# Designing a minibinder against phage T7 protein 3.8

The target is protein 3.8 from Escherichia phage T7.

Target sequence: MRKSYKQFYKAPRRHIQVWEAANGPIPKGYYIDHIDGNPLNDALDNLRLALPKENSWNMKTPKSNTSGLKGLSWSKEREMWRGTVTAEGKQHNFRSRDLLEVVAWIYRTRRELHGQFARFR

Starting binder sequence: MSEMQRKMLEPAELIKNLIRAGNRKMVIQFLYEFKRKIRRVGREPGGIDPGLAREVLEKIDEALRNVKDDAEAIRIVEQIEEIIRRYA

All structures and binding changes here are computed predictions, with no measurement to confirm them.

1. Problem: Suppose someone swaps Q29N into the binder. Is that a predicted upgrade for binding? Solution: No, a downgrade. Q29, on helix 2, grazes target Y30, L49, A50, L51 and L99. The shorter asparagine reaches only L49 and L99, while binder K25 and I28 lose contact with target L51 and Y30, respectively. Losing this patch may explain the result. The starting sequence remains the working design.

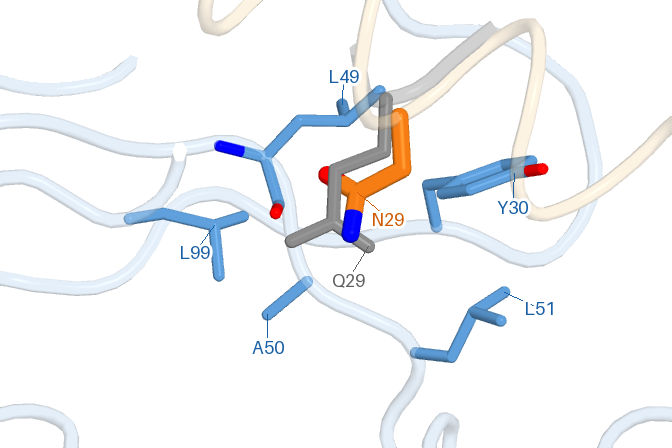
Q29N, with the old side chain gray, the new one orange, and target Y30, L49, A50, L51 and L99 blue. Only one of the repeated predictions is pictured each time, with dashes for its possible hydrogen bonds; a bond that most other predictions lack is treated as absent in the text.

2. Problem: What is the expected binding outcome of R36P? Solution: Diminished binding. R36, on helix 2, lies against target I35 and hydrogen-bonds to the backbone of target D45. With proline, no reliable bound arrangement emerges. Proline lacks a backbone NH and probably disrupts the helix.

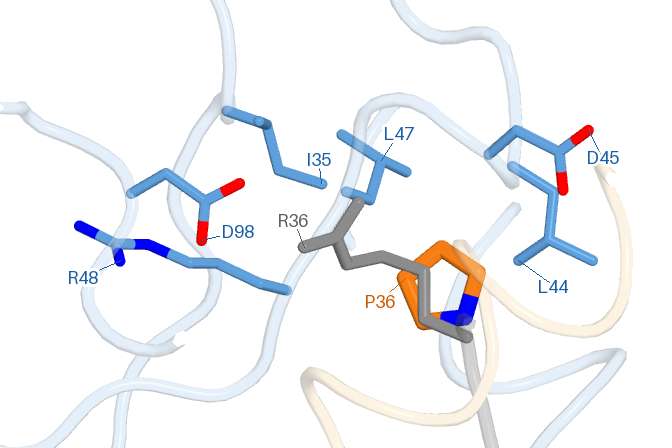
R36P beside target I35, L44 and D45.

3. Problem: Plainly put, is R36S predicted to help or harm binding? Solution: It helps slightly, and joins the working design. Serine gives up the arginine's contacts and makes no lasting ones. Elsewhere, binder E33 no longer sits near the like-charged target D98, which binder K37 now touches. Reduced repulsion may offset the losses.

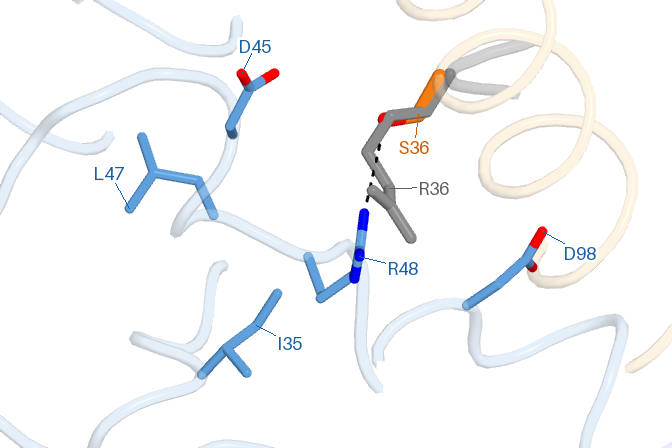
R36S beside target I35, D45 and D98.

4. Problem: What happens to modelled binding when the binder carries L14F+A21F? Solution: It deteriorates. On helix 1, F14 keeps leucine's contacts with target V103 and Y107 and adds G68, L69 and L72. F21 reaches target K60, P62 and L69, where alanine had no stable partner. The binder shifts, and its E10 trades a salt bridge with target R108 for one with R111, now also near binder R6. The added bulk may displace the helix, but neither mutation can be blamed alone.

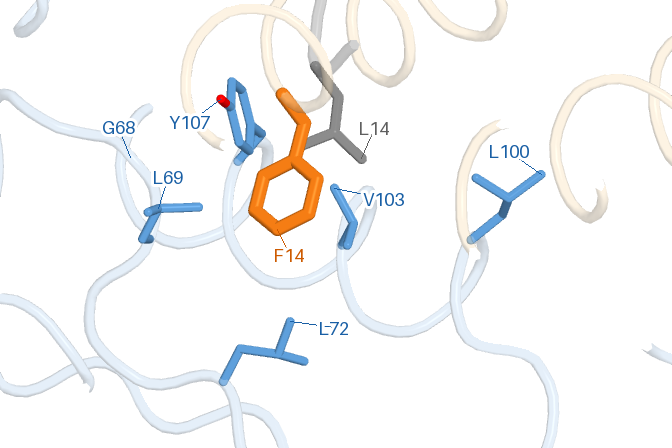
L14F among target G68, L69, L72, V103 and Y107.

5. Problem: Does E33D+S36R favour or disfavour predicted binding? Solution: It favours it, and this variant becomes the working design. On helix 2, the shorter D33 keeps target L100 but leaves L99. The restored R36 meets target I35 and D45, bonding to the latter's backbone, and the binder shifts. Only E33D now differs from the start, so it accounts for the net gain, perhaps by keeping the negative charge farther from target D98.

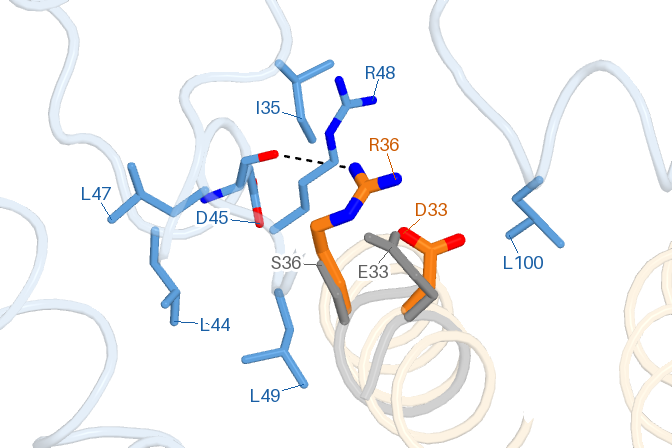
E33D+S36R near target I35, D45 and L100.

6. Problem: Suppose R36Q goes in. Is an upgrade in binding expected? Solution: No, a downgrade. Glutamine exchanges target I35 and D45 for contact with L44 and hydrogen bonds to the L44 and L47 backbones. Binder K35 loses its bond to target N23. The new bonds apparently fail to repay these losses.

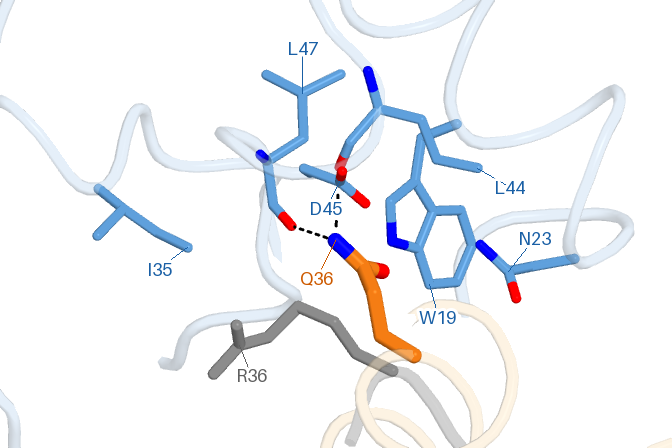
R36Q near target I35, L44, D45 and L47.

7. Problem: What binding outcome is expected from E10W? Solution: Weaker binding. E10, on helix 1, forms salt bridges with target R108 and R111, whereas tryptophan finds no lasting partner. The binder shifts, and its L14 and F30 leave target Y107 and V103, respectively. This basic patch seems to suit a negative charge better than a large ring.

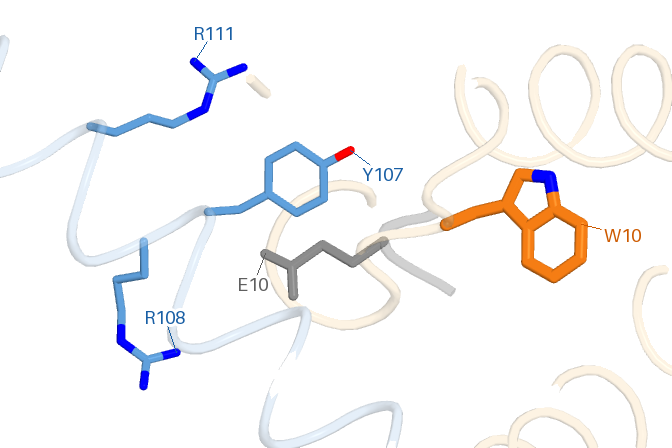
E10W beside target Y107, R108 and R111.

8. Problem: Does A21D+Y32F help or harm computed binding? Solution: It helps, and both mutations enter the working design. Position 21 moves from touching target T66 to touching and hydrogen-bonding with target Y107, which binder L18 now meets too. F32 keeps target W19, N23 and L49 but loses P27, so that largely nonpolar patch appears not to need a hydroxyl. A closer fit around Y107 may explain the gain, though the mutations are not tested separately.

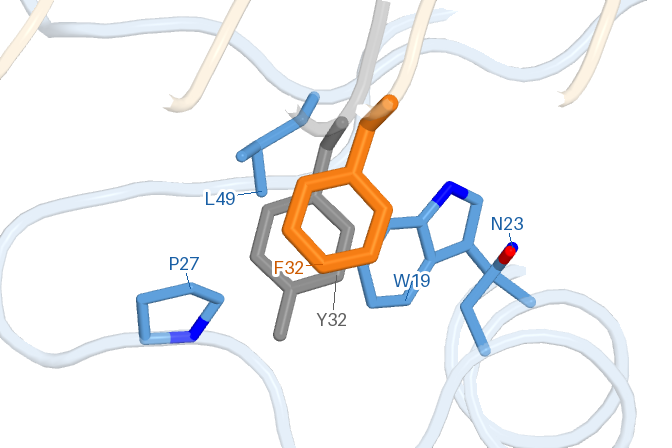
Y32F among target W19, N23, P27 and L49.

9. Problem: What happens to predicted binding with Q29A+R36S? Solution: It deteriorates sharply. Q29 rests against target Y30, L51 and L100, while alanine only brushes Y30, L49 and L100. Serine gives up target I35 and D45. R36S was slightly favourable earlier, so the cost may come from alanine, the changed background, or trimming both side chains together.

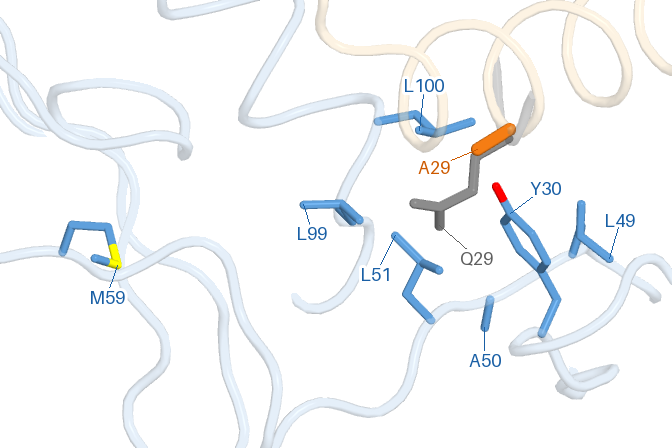
Q29A near target Y30, L49, L51 and L100.

10. Problem: Is D33E+R36P expected to favour or disfavour binding? Solution: It strongly disfavours it. In the working design, D33 touches target L100 and R36 touches target I35 and D45, but this variant cannot be placed reliably on the target. Proline is the likelier cause, given variant 2, although reversing E33D may contribute.

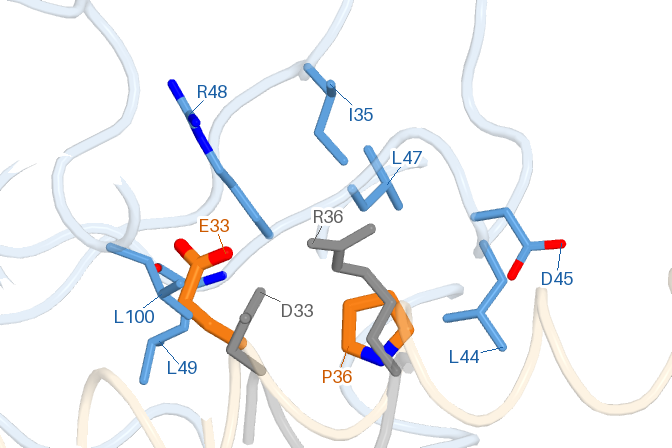
D33E+R36P near target I35, D45 and L100.

11. Problem: Suppose the binder takes M26V. Is that an upgrade for modelled binding? Solution: No, a large downgrade. M26, on helix 2, reaches a hydrophobic cluster of target M59, L99 and V103. Valine keeps only M59, probably because its short, branched side chain cannot span the cluster as flexible methionine does.

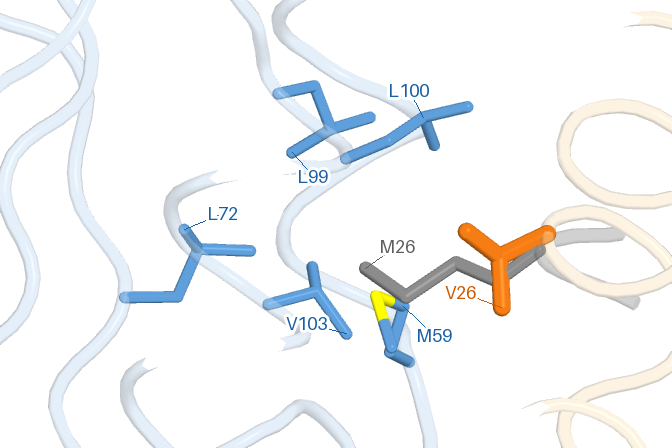
M26V among target M59, L99 and V103.

12. Problem: What is the expected effect of M26W+F30K on binding? Solution: Diminished binding. W26 leaves methionine's cluster for target L51, N55, S56 and L100. One helical turn along, K30 keeps phenylalanine's contact with target L100 but loses V103. An oversized ring, a charge against a nonpolar surface, or both could be responsible.

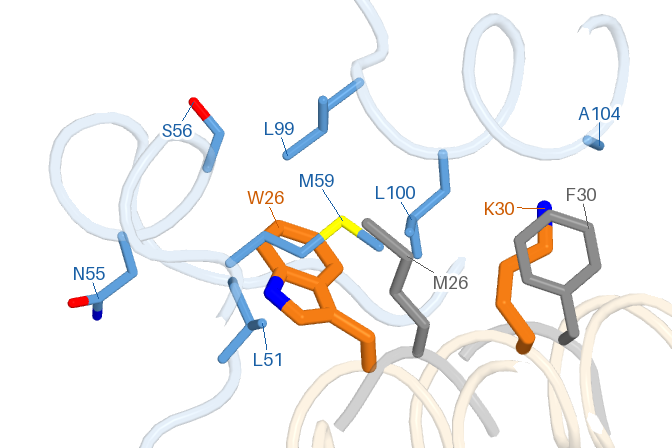
M26W+F30K near target L51, N55, S56, M59 and L100.

13. Problem: Is K25R+F32Y predicted to help or harm binding? Solution: Neither, really, so the working design stays. On helix 2, R25 preserves lysine's backbone hydrogen bond to target Y30 and its contact with L51, while also leaning on Y30 and bonding to S67. Y32 has the same partners as F32. The substitutions are conservative, and the loss of binder E10's salt bridge to target R108 may cancel any gain.

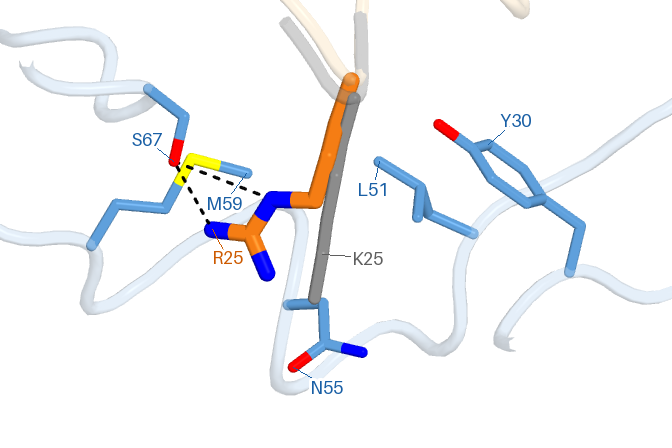
K25R beside target Y30, L51 and S67.

14. Problem: What happens to computed binding when the binder carries Q29V? Solution: It stays about level, and the mutation is not kept. Valine loses target L100 but holds Y30 and L51. Asparagine and alanine both lacked firm contact with Y30, suggesting that covering this ring matters more than having an amide.

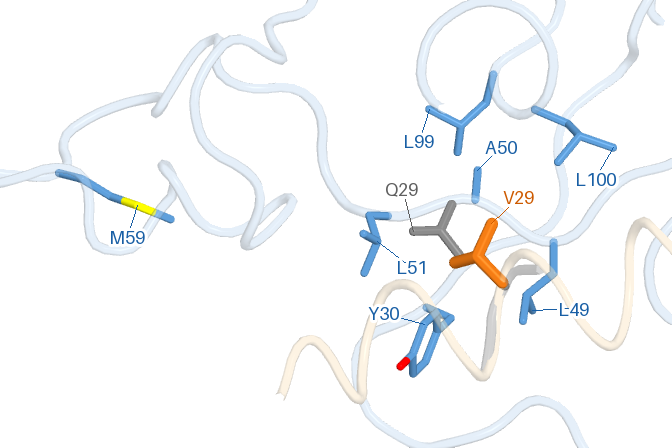
Q29V near target Y30, L51 and L100.

15. Problem: Does Q29M+R36L favour or disfavour modelled binding? Solution: Neither, it seems, and the working design stands. M29 keeps target Y30 and L100, exchanging L51 for L49 and A50. L36 retains target D45 but not I35. Arginine thus appears replaceable in this pairing, though one mutation could be compensating for the other.

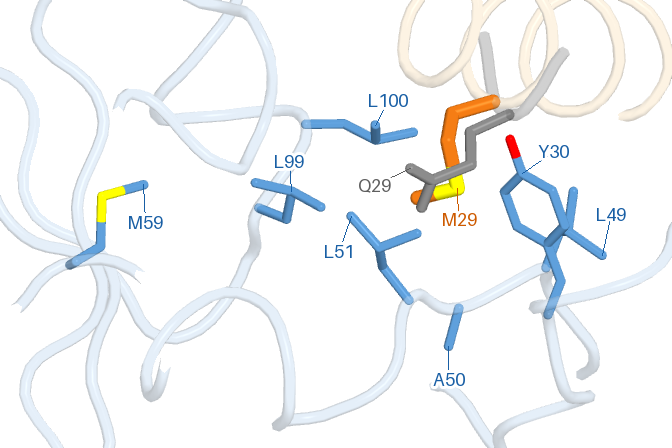
Q29M among target Y30, L49, A50 and L100.

16. Problem: Suppose someone introduces N17Y+M26Y. Is a binding upgrade predicted? Solution: No, probably a downgrade. On helix 1, Y17 keeps asparagine's contact with target Y107, adding F120 and a hydrogen bond to R110. Y26 keeps target M59 and L99 but trades V103 for L72. Target Y107 loses its contact with binder L18 and its bond to binder D21, which may outweigh the additions.

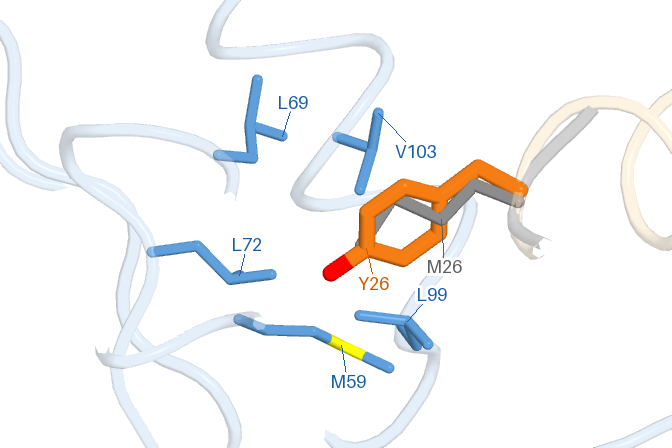
M26Y among target M59, L72, L99 and V103.

17. Problem: What binding outcome is expected from F30Y+F32Y? Solution: Roughly unchanged binding, so neither is adopted. Y30 on the binder still rests on target L100 and V103 and adds hydrogen bonds to the L100 and A104 backbones. Y32 keeps target W19, N23 and L49. The rings seem to do the work, with the new bonds perhaps only repaying the cost of removing a hydroxyl from water.

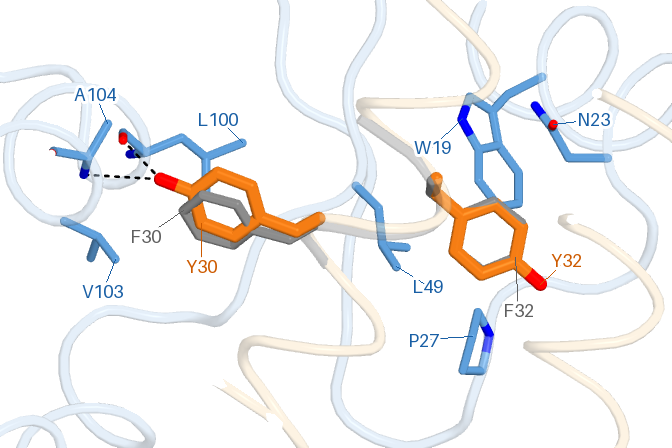
F30Y+F32Y near target W19, N23, L49, L100, V103 and A104.

18. Problem: Does L14T+R36Q help or harm predicted binding? Solution: It harms it. T14 keeps leucine's contacts with target A104 and Y107 and adds V103, but brings a polar group to a nonpolar surface. Q36 leaves target I35 and D45 for W19, L44 and L47, and binder M26 loses target L99 and V103. R36Q was unfavourable alone in variant 6, so threonine's share is unclear.

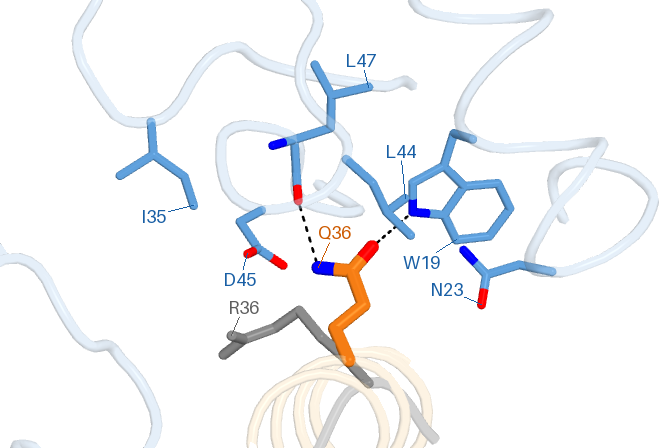
R36Q beside target W19, I35, L44, D45 and L47.

The best design overall is variant 8, which carries A21D+Y32F+E33D relative to the start. It is predicted to bind far better than the starting binder, with moderate confidence in the modelled interface.

Final binder sequence: MSEMQRKMLEPAELIKNLIRDGNRKMVIQFLFDFKRKIRRVGREPGGIDPGLAREVLEKIDEALRNVKDDAEAIRIVEQIEEIIRRYA

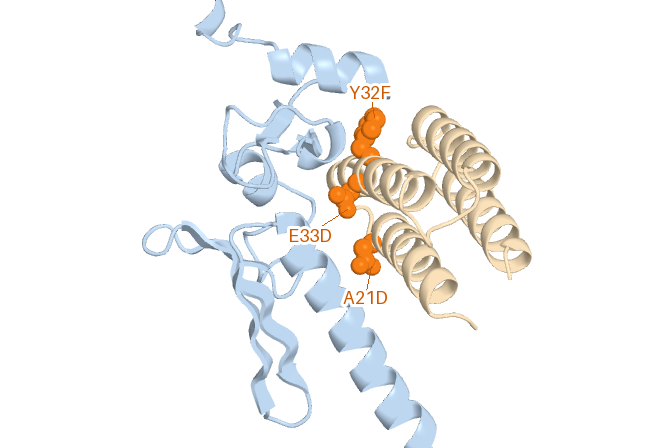
The final complex, with the target pale blue, the binder pale orange, and the A21D+Y32F+E33D side chains as orange spheres.

The predictions favour a binder that covers this target's hydrophobic patches with two helices and places complementary charges around them. On helix 1, acidic E10 and E13 pair with target R108 and R111, while L14, N17, L18 and the hydrogen-bonding D21 surround target Y107.

On helix 2, they favour flexible, nonpolar methionine at 26 for target M59, L99 and V103, and a side chain at 29 that covers target Y30, such as glutamine or valine. Aromatic rings suit position 30, against target L100 and V103, and position 32, against target W19 and L49. Aspartate is preferred to glutamate at 33. Arginine at 36 suits target I35 and D45 without being indispensable, and binder K35, R39 and R43 add polar links to target N23 or D45.

The predictions argue against proline or glutamine at 36, valine at 26, asparagine at 29 and tryptophan at 10. Paired mutations also cast doubt on bulky rings at 14, 21 and 26, on lysine at 30, and on shrinking 29 and 36 together. Extra contacts do not by themselves improve predicted binding, especially when they displace existing ones.